Scientist: How does a small protein grip a surface where strands offer backbone hydrogen bonds, but nonpolar side chains lie close to charges of both signs? That is the problem at this site on D-ribose pyranase from Histophilus somni.

The target sequence is: MKKTKLLNASLSHHIATLGHTESLVICDAGLPISNQVERIDLALEAGVPGFLQTVDVVISEMFVEHAVVAKEIREKNPQIHDALLDSLRKLSEQQGNCIAVEYVEHEEFKVLSSESKVAVCTGEFSPYANIILYSGVPF

The starting minibinder, of 63 residues, is: MEVYIDDEEGFVIEYENIRKLIQIRNRERPTEEDIDVLERIARRRGDKEFEEFIRELRRILRQ

Structure prediction before any mutation:
């Protein structure tokens, strides 16, 4: 059995194969995902798994240099937004880098997400709980 | 365009077109690789003012 937080075999595979500047989406239950992007559907029921829980598990395995969120998250979902920034701040300290957080219009978010290698779908129902994480190089 | 270091928040970059861009706190100065990420964002958006800001930022950080 794996001894790290992330147990999902498909998600472990995708994180392990991300190259520099390639990206992974973690999304709420409602985000439309392009047919071109592979989906890892974790949703079990409303709220399960949560968005932040999923983010914390993914970033425990992934070196991140850049993140994108919809600008609407700040006003429409401030609790998730604040907790997300706290997770990314802790990650940047662990990694020894600065993680650039870019805010975009939600329509642009959907365009950028269509370029990702994989989308991890959660059971999150709160609005705009979506993030694109870009893989950096730990060396 | 503003660049500052805050003992509580670390190195913070604020730019008018990216005021929504929040630099996650880092106790140390940004690396060249950190600035490369910002440059890639600026080039994707076609933001020439941000590209010029990044050039100035690199000059300051290399002192």
């Amino acid at each position: 059995m794996k001894k790290t937080k992330l147990l999902n075999a498909s998600l472990s595979h995708h994180i392990a194969t991300l190259g520099h500047t390639e990206s992974l989406v973690i999304c709420d239950a409602g985000l439309p995902i392009s047919n071109q992007v592979e989906r890892i559907d974790l949703a079990l029921e409303a709220g399960v798994p949560g968005f932040l829980q999923t983010v914390d598990v993914v970033i425990s395995e992934m070196f991140v240099e850049h993140a994108v969120v919809a600008k609407e998250i700040r006003e429409k979902n401030p609790q998730i937004h604040d907790a997300l920034l706290d997770s990314l701040r802790k990650l940047s300290e662990q990694q020894g880098n600065c993680i650039a957080v870019e805010y975009v219009e939600h329509e642009e978010f959907k365009v950028l997400s269509s370029e990702s290698k994989v989308a991890v779908c959660t059971g999150e129902f709160s609005p705009y709980a979506n993030i694109i994480l870009y893989s950096g190089v730990p060396f | 365009m503003e660049v500052y270091i805050d003992d509580e928040e670390g190195f913070v970059i604020e730019y008018e077109n990216i005021r929504k861009l929040i630099q996650i706190r880092n106790r140390e100065r940004p690396t060249e690789e950190d600035i490369d990420v910002l440059e890639r964002i600026a080039r994707r958006r076609g933001d020439k003012e941000f590209e010029e800001f990044i050039r100035e930022l690199r000059r300051i950080l290399r002192q």

Colleague: All the structures and binding changes here come from computational prediction, not measurement. At the start, the binder leans mostly on its second helix. Its R40 forms a salt bridge with target E65, and R44 and R45 do so with target E102. Binder V37 and I41 rest against target H66, while binder N26, P30 and D34 gather around target C98. This design is our first reference.

Scientist: What happens with the binder mutations R25Q+R27N+I41N?

Colleague: They are predicted to be severely damaging, so the reference stays. The mutant cannot be placed reliably on the target. Binder loop residues R25 and R27 have little or no contact to lose, whereas I41 lies against target H66. Making that position polar is a plausible cause, though it is not isolated.

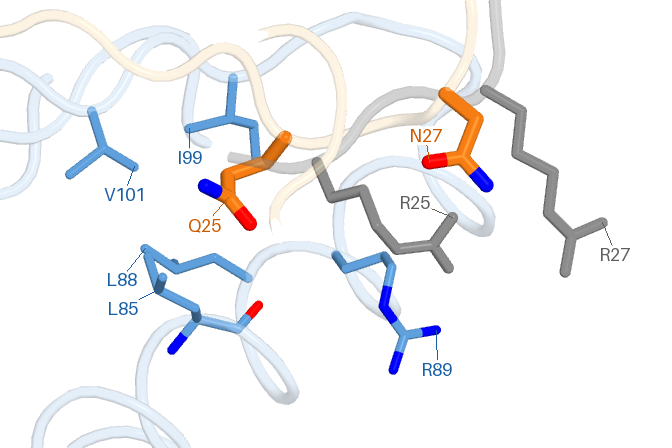
R25Q and R27N near target L85, L88, R89, I99 and V101, with the old binder overlaid on the new pose, old side chains gray, new ones orange and target residues blue. Dashes in these pictures mark polar contacts in a single prediction; the text counts only contacts that most of the models share.

Scientist: What about L21M+I22Y+I24Q, in the binder's strand?

Colleague: That is predicted to be tolerated, with no gain, and is not kept. The original side chains only graze the target strand between I99 and Y103, and their replacements make no lasting contact. The binder shifts, bringing its V3, I5 and D7 against target C98, A100 and R74, which may compensate.

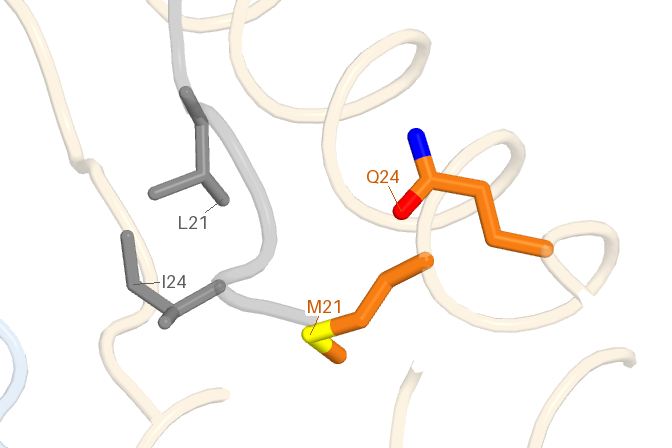
I24Q and L21M, with the old binder overlaid on the new pose and no target residue close enough to draw.

Scientist: And I24L+R25W+D34M?

Colleague: This mutant is computed to be neutral, and the reference is unchanged. In the second helix, M34 loses the hydrogen bond that aspartate makes to the backbone of target C98, while binder L24 and W25 find no steady partner. The pose moves, and binder E2 and Y4 pair their backbones with target Y103 and V101, perhaps offsetting the loss.

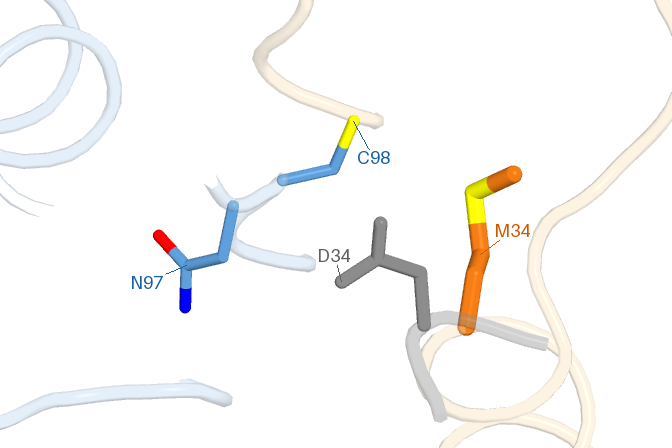
D34M beside target N97 and C98.

Scientist: How does K20D+Q23L+R25F fare?

Colleague: It is predicted to strengthen binding and becomes the reference. The binder's loop residue K20 only brushes target K71, a like charge, and Y103. Aspartate instead forms salt bridges with target K71 and R74, and its backbone bonds to that of target Y103. Binder L23 and F25 turn glancing contacts into packing against target A100 and C98, and the backbone of binder I24 gains hydrogen bonds to target S92 and I99. Matched charge and nonpolar packing probably seat the strand together, but no single mutation can take the credit.

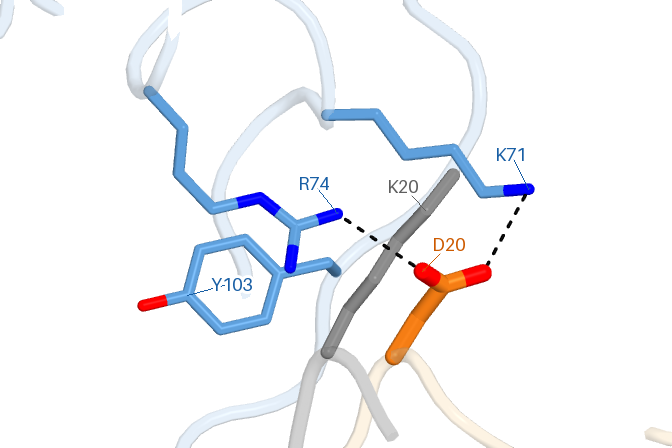
K20D with target K71, R74 and Y103.

Scientist: What does R19Q+L21I+L23Y do from there?

Colleague: It is computed to be slightly unfavorable and is dropped. Binder Y23 spreads beyond target A100 to C98 and I99, but I21 loosens the contact that leucine has with target E102. Binder position 19 skims target R74 either way. A wider footprint for one side chain need not improve the whole interface.

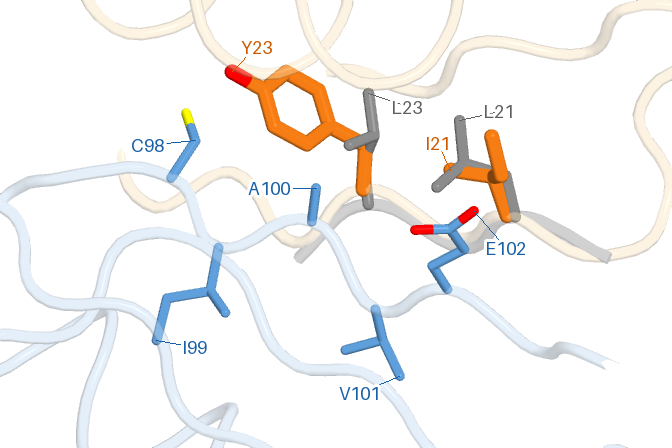
L23Y and L21I along target C98, I99, A100, V101 and E102.

Scientist: What is the prediction for E9K+I24V+N26F?

Colleague: Binding is predicted to weaken, so the reference holds. Binder F26 trades a hydrogen bond to the backbone of target G96 for packing on and around that loop and a backbone bond to target S92. The smaller V24 keeps its backbone bonds but loses target L88 and V101, while position 9 stays marginal to target R89. Binder D20 also loses its salt bridge to target K71. Which change matters most is unclear.

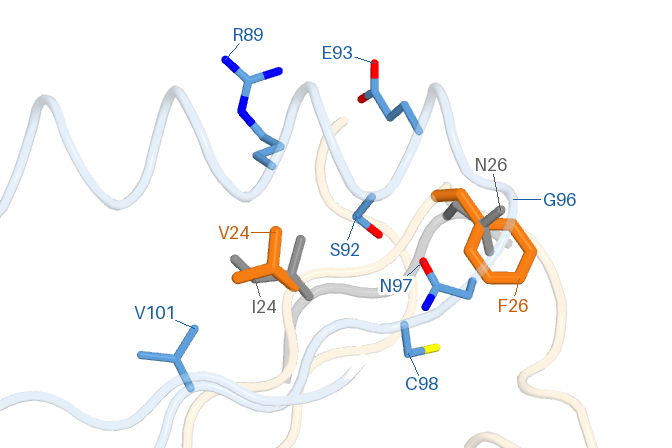
I24V and N26F among target R89, S92, E93, G96, N97, C98 and V101.

Scientist: And I24N+F25Y+I41E?

Colleague: That combination is computed to be highly unfavorable and is discarded. No dependable bound arrangement emerges. In the reference, binder I24 nestles against target L88, R89 and V101, F25 against target C98, and I41 against target H66. Every replacement is more polar, so burying these positions probably costs more.

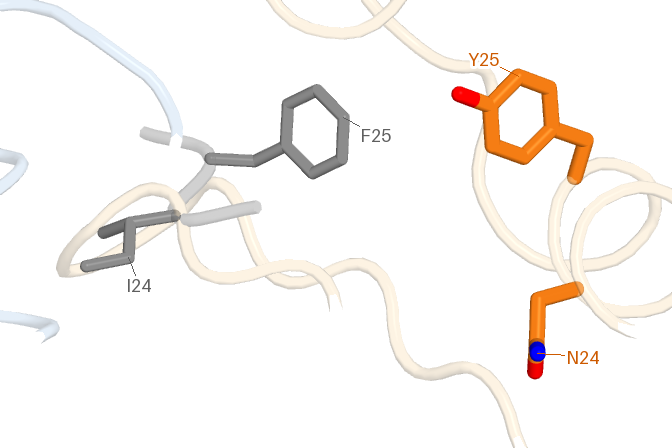
I24N and F25Y, with the old binder superimposed on the new pose and no target residue within drawing range.

Scientist: What about E9K+I24V+E33R?

Colleague: This one is predicted to be advantageous, and it becomes the reference. Binder E33, in the second helix, has no stable partner, but arginine reaches target V137 and hydrogen bonds to the backbone of target F139. Binder K9 and V24 behave as they do alongside N26F. Since those mutations are shared, the opposite outcomes point to adding R33, keeping N26, or both.

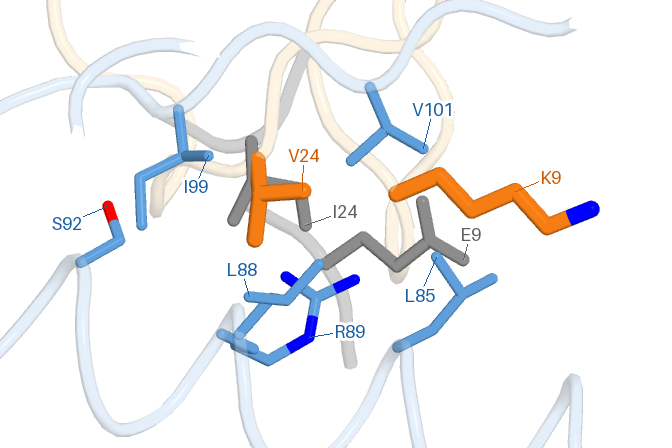
I24V and E9K with target L85, L88, R89, S92, I99 and V101.

Scientist: How does F25Y+D34F+R45A compare?

Colleague: It is predicted to weaken binding greatly and is not carried forward. Binder A45 cannot reproduce arginine's salt bridge with target E102 or its hydrogen bond to the backbone of target Y103. Binder F34 touches target C98 and A100 but gives up aspartate's bond to the C98 backbone, while Y25 packs much as phenylalanine does. Binder R19 picks up target E102, yet that apparently cannot make up for the second helix's lost polar anchors.

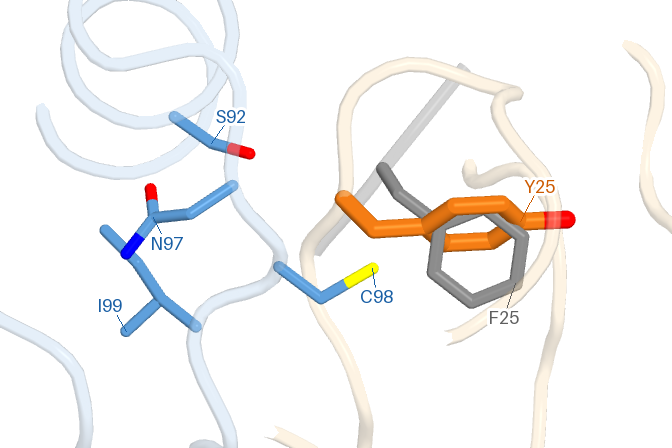
F25Y near target S92, N97, C98 and I99.

Scientist: What comes of E16L+N26F+I60R?

Colleague: The set is predicted to be tolerated, leaving the reference in place. Binder positions 16 and 60, in the first and third helices, stay off the target. F26 adds contact with target C98 where asparagine now has none, but binder R33 loses its bond to target F139. Gains and losses may simply cancel.

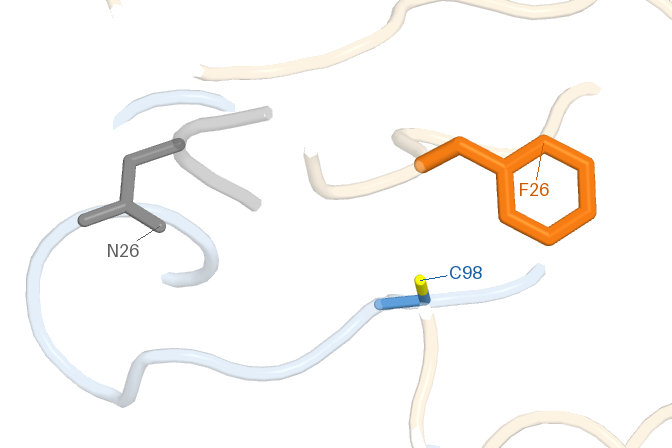
N26F beside target C98, with the old binder overlaid on the new pose.

Scientist: And I13R+E16L+I60R?

Colleague: That is computed to be favorable, and all three mutations enter the reference. None of these helical positions holds the target, before or after. Elsewhere, binder D20 regains packing with target K71 and Y103, and binder I22 meets target L85. The effect may be indirect, as the mutated residues' own contacts do not explain it.

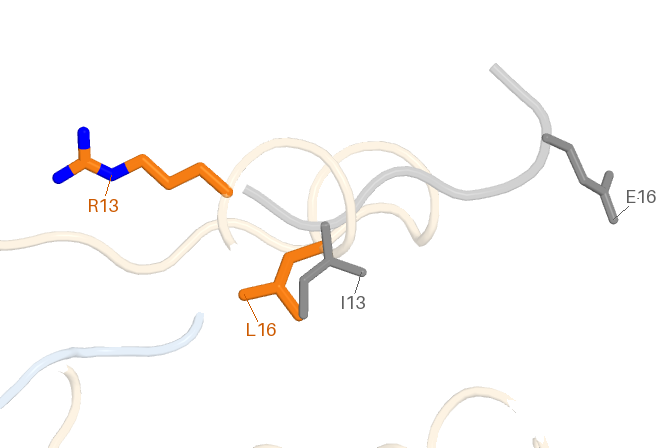
I13R and E16L, with the old binder laid over the new pose and no target residue near enough to show.

Scientist: What happens with D7P+F11L+N26F?

Colleague: It is predicted to be damaging and is set aside. Binder positions 7 and 11, in the first helix, remain out of contact, and position 26 goes from grazing target E93 to resting on target C98. Meanwhile binder D20 loses its salt bridge to target K71 and its backbone bond to target Y103. Proline might disturb the helix, but the cause is not isolated. In three different combinations, N26F adds packing without an overall gain.

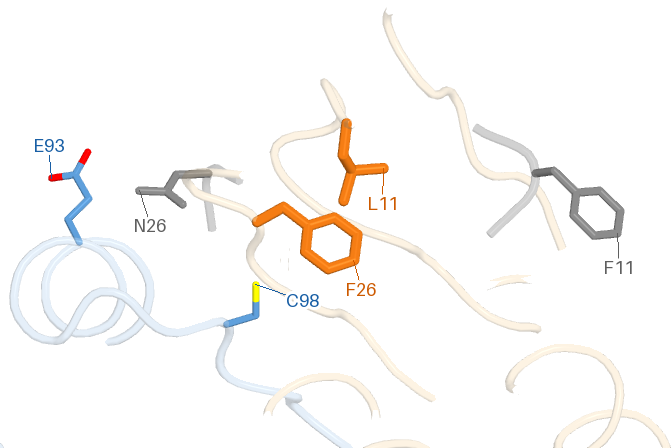
N26F and F11L with target E93 and C98.

Scientist: How about D20E+V24R+R55K?

Colleague: Binding is predicted to weaken sharply, so the reference stands. Binder E20 keeps the charge but loses target K71, R74 and Y103. Binder R24 loses valine's packing and backbone bonds, and the pose shifts. Position 55 is off the interface in both designs. Arginine may be too bulky and too positive beside target L88 and R89, and glutamate may be too long, but their effects cannot be separated.

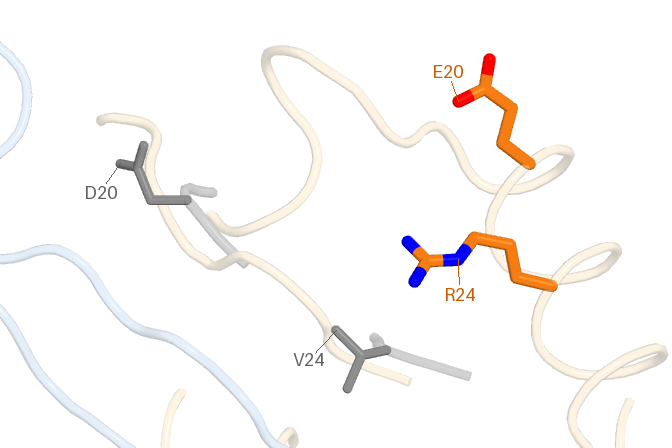
V24R and D20E, with the old binder superimposed on the new pose and no target residue close enough to draw.

Scientist: What does I18N+E28G+I54V do?

Colleague: It is computed to be slightly favorable and becomes the reference. These positions lie in the binder's first helix, a loop and the third helix. None engages the target in either form, so contacts leave the small gain unexplained.

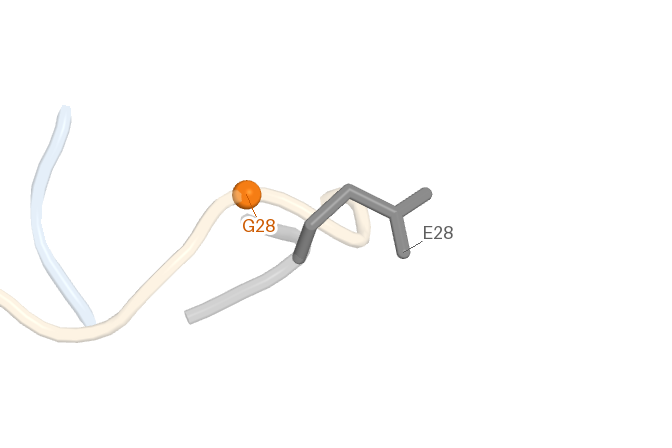
E28G, with the old binder overlaid on the new pose and no target residue within drawing range.

Scientist: And I22F+L23V+I41Q?

Colleague: That mutant is predicted to be very damaging and is not kept. It has no trustworthy placement on the target. In the reference, binder I22 fits among target L85, V101 and Y103, L23 covers target A100, and I41 meets target H66. Phenylalanine may crowd its site, and valine may fall short. Every mutant with a polar residue at binder position 41 loses a reliable pose, which is suggestive, although each carries other mutations.

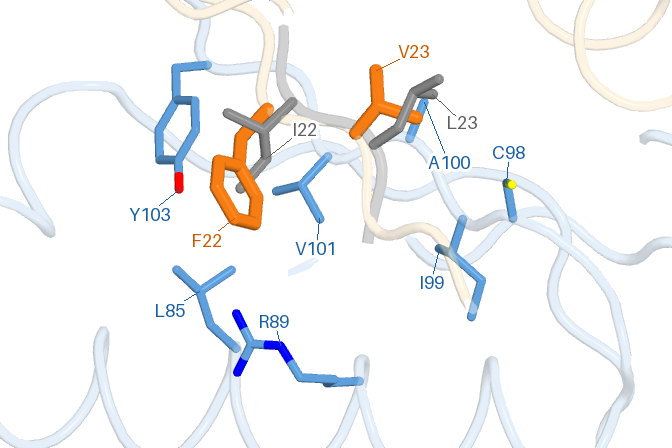
I22F and L23V with target L85, R89, C98, I99, A100, V101 and Y103.

Scientist: Which design is best overall?

Colleague: It is the one combining K20D+Q23L+R25F, E9K+I24V+E33R, I13R+E16L+I60R and I18N+E28G+I54V. It is computed to be far more favorable than the start, with a confidently predicted interface.

Its sequence is: MEVYIDDEKGFVREYLNNRDLILVFNRGRPTERDIDVLERIARRRGDKEFEEFVRELRRRLRQ

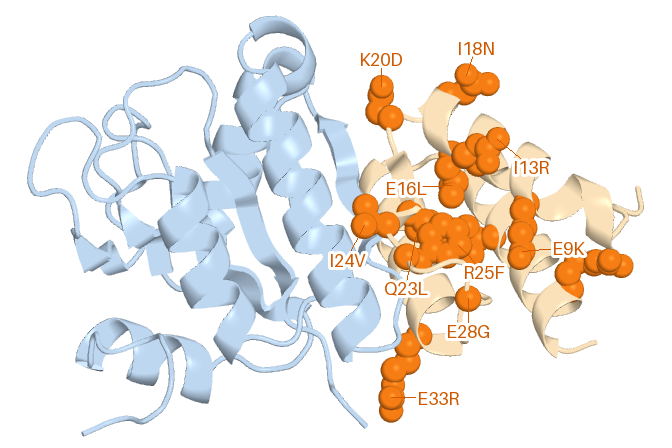
The whole final complex, with the target pale blue, the binder pale orange and side chains that differ from the start as orange spheres.

Scientist: So what does this target want from a binder?

Colleague: The predictions favor a binder strand and adjoining loop whose backbone pairs with target I99, V101 and Y103. Aspartate at binder position 20 meets target K71 and R74, followed by aliphatic side chains: leucine at 21, isoleucine at 22, leucine at 23, and valine or isoleucine at 24.

They also favor a helix alongside, with binder R33 and D34 bonding to the backbone of target F139 and C98, nonpolar V37 and I41 against target H66, and arginines at 40, 44 and 45 facing target E65 and E102.

Because the mutations come in groups, the cautions are inferences. The predictions argue against a polar residue at binder position 41, a longer acid at 20 together with arginine at 24, added bulk at 22 with a shorter side chain at 23, and stripping the polar groups from 34 and 45. Extra aromatic contact at 26 is not, by itself, a reason to expect tighter binding.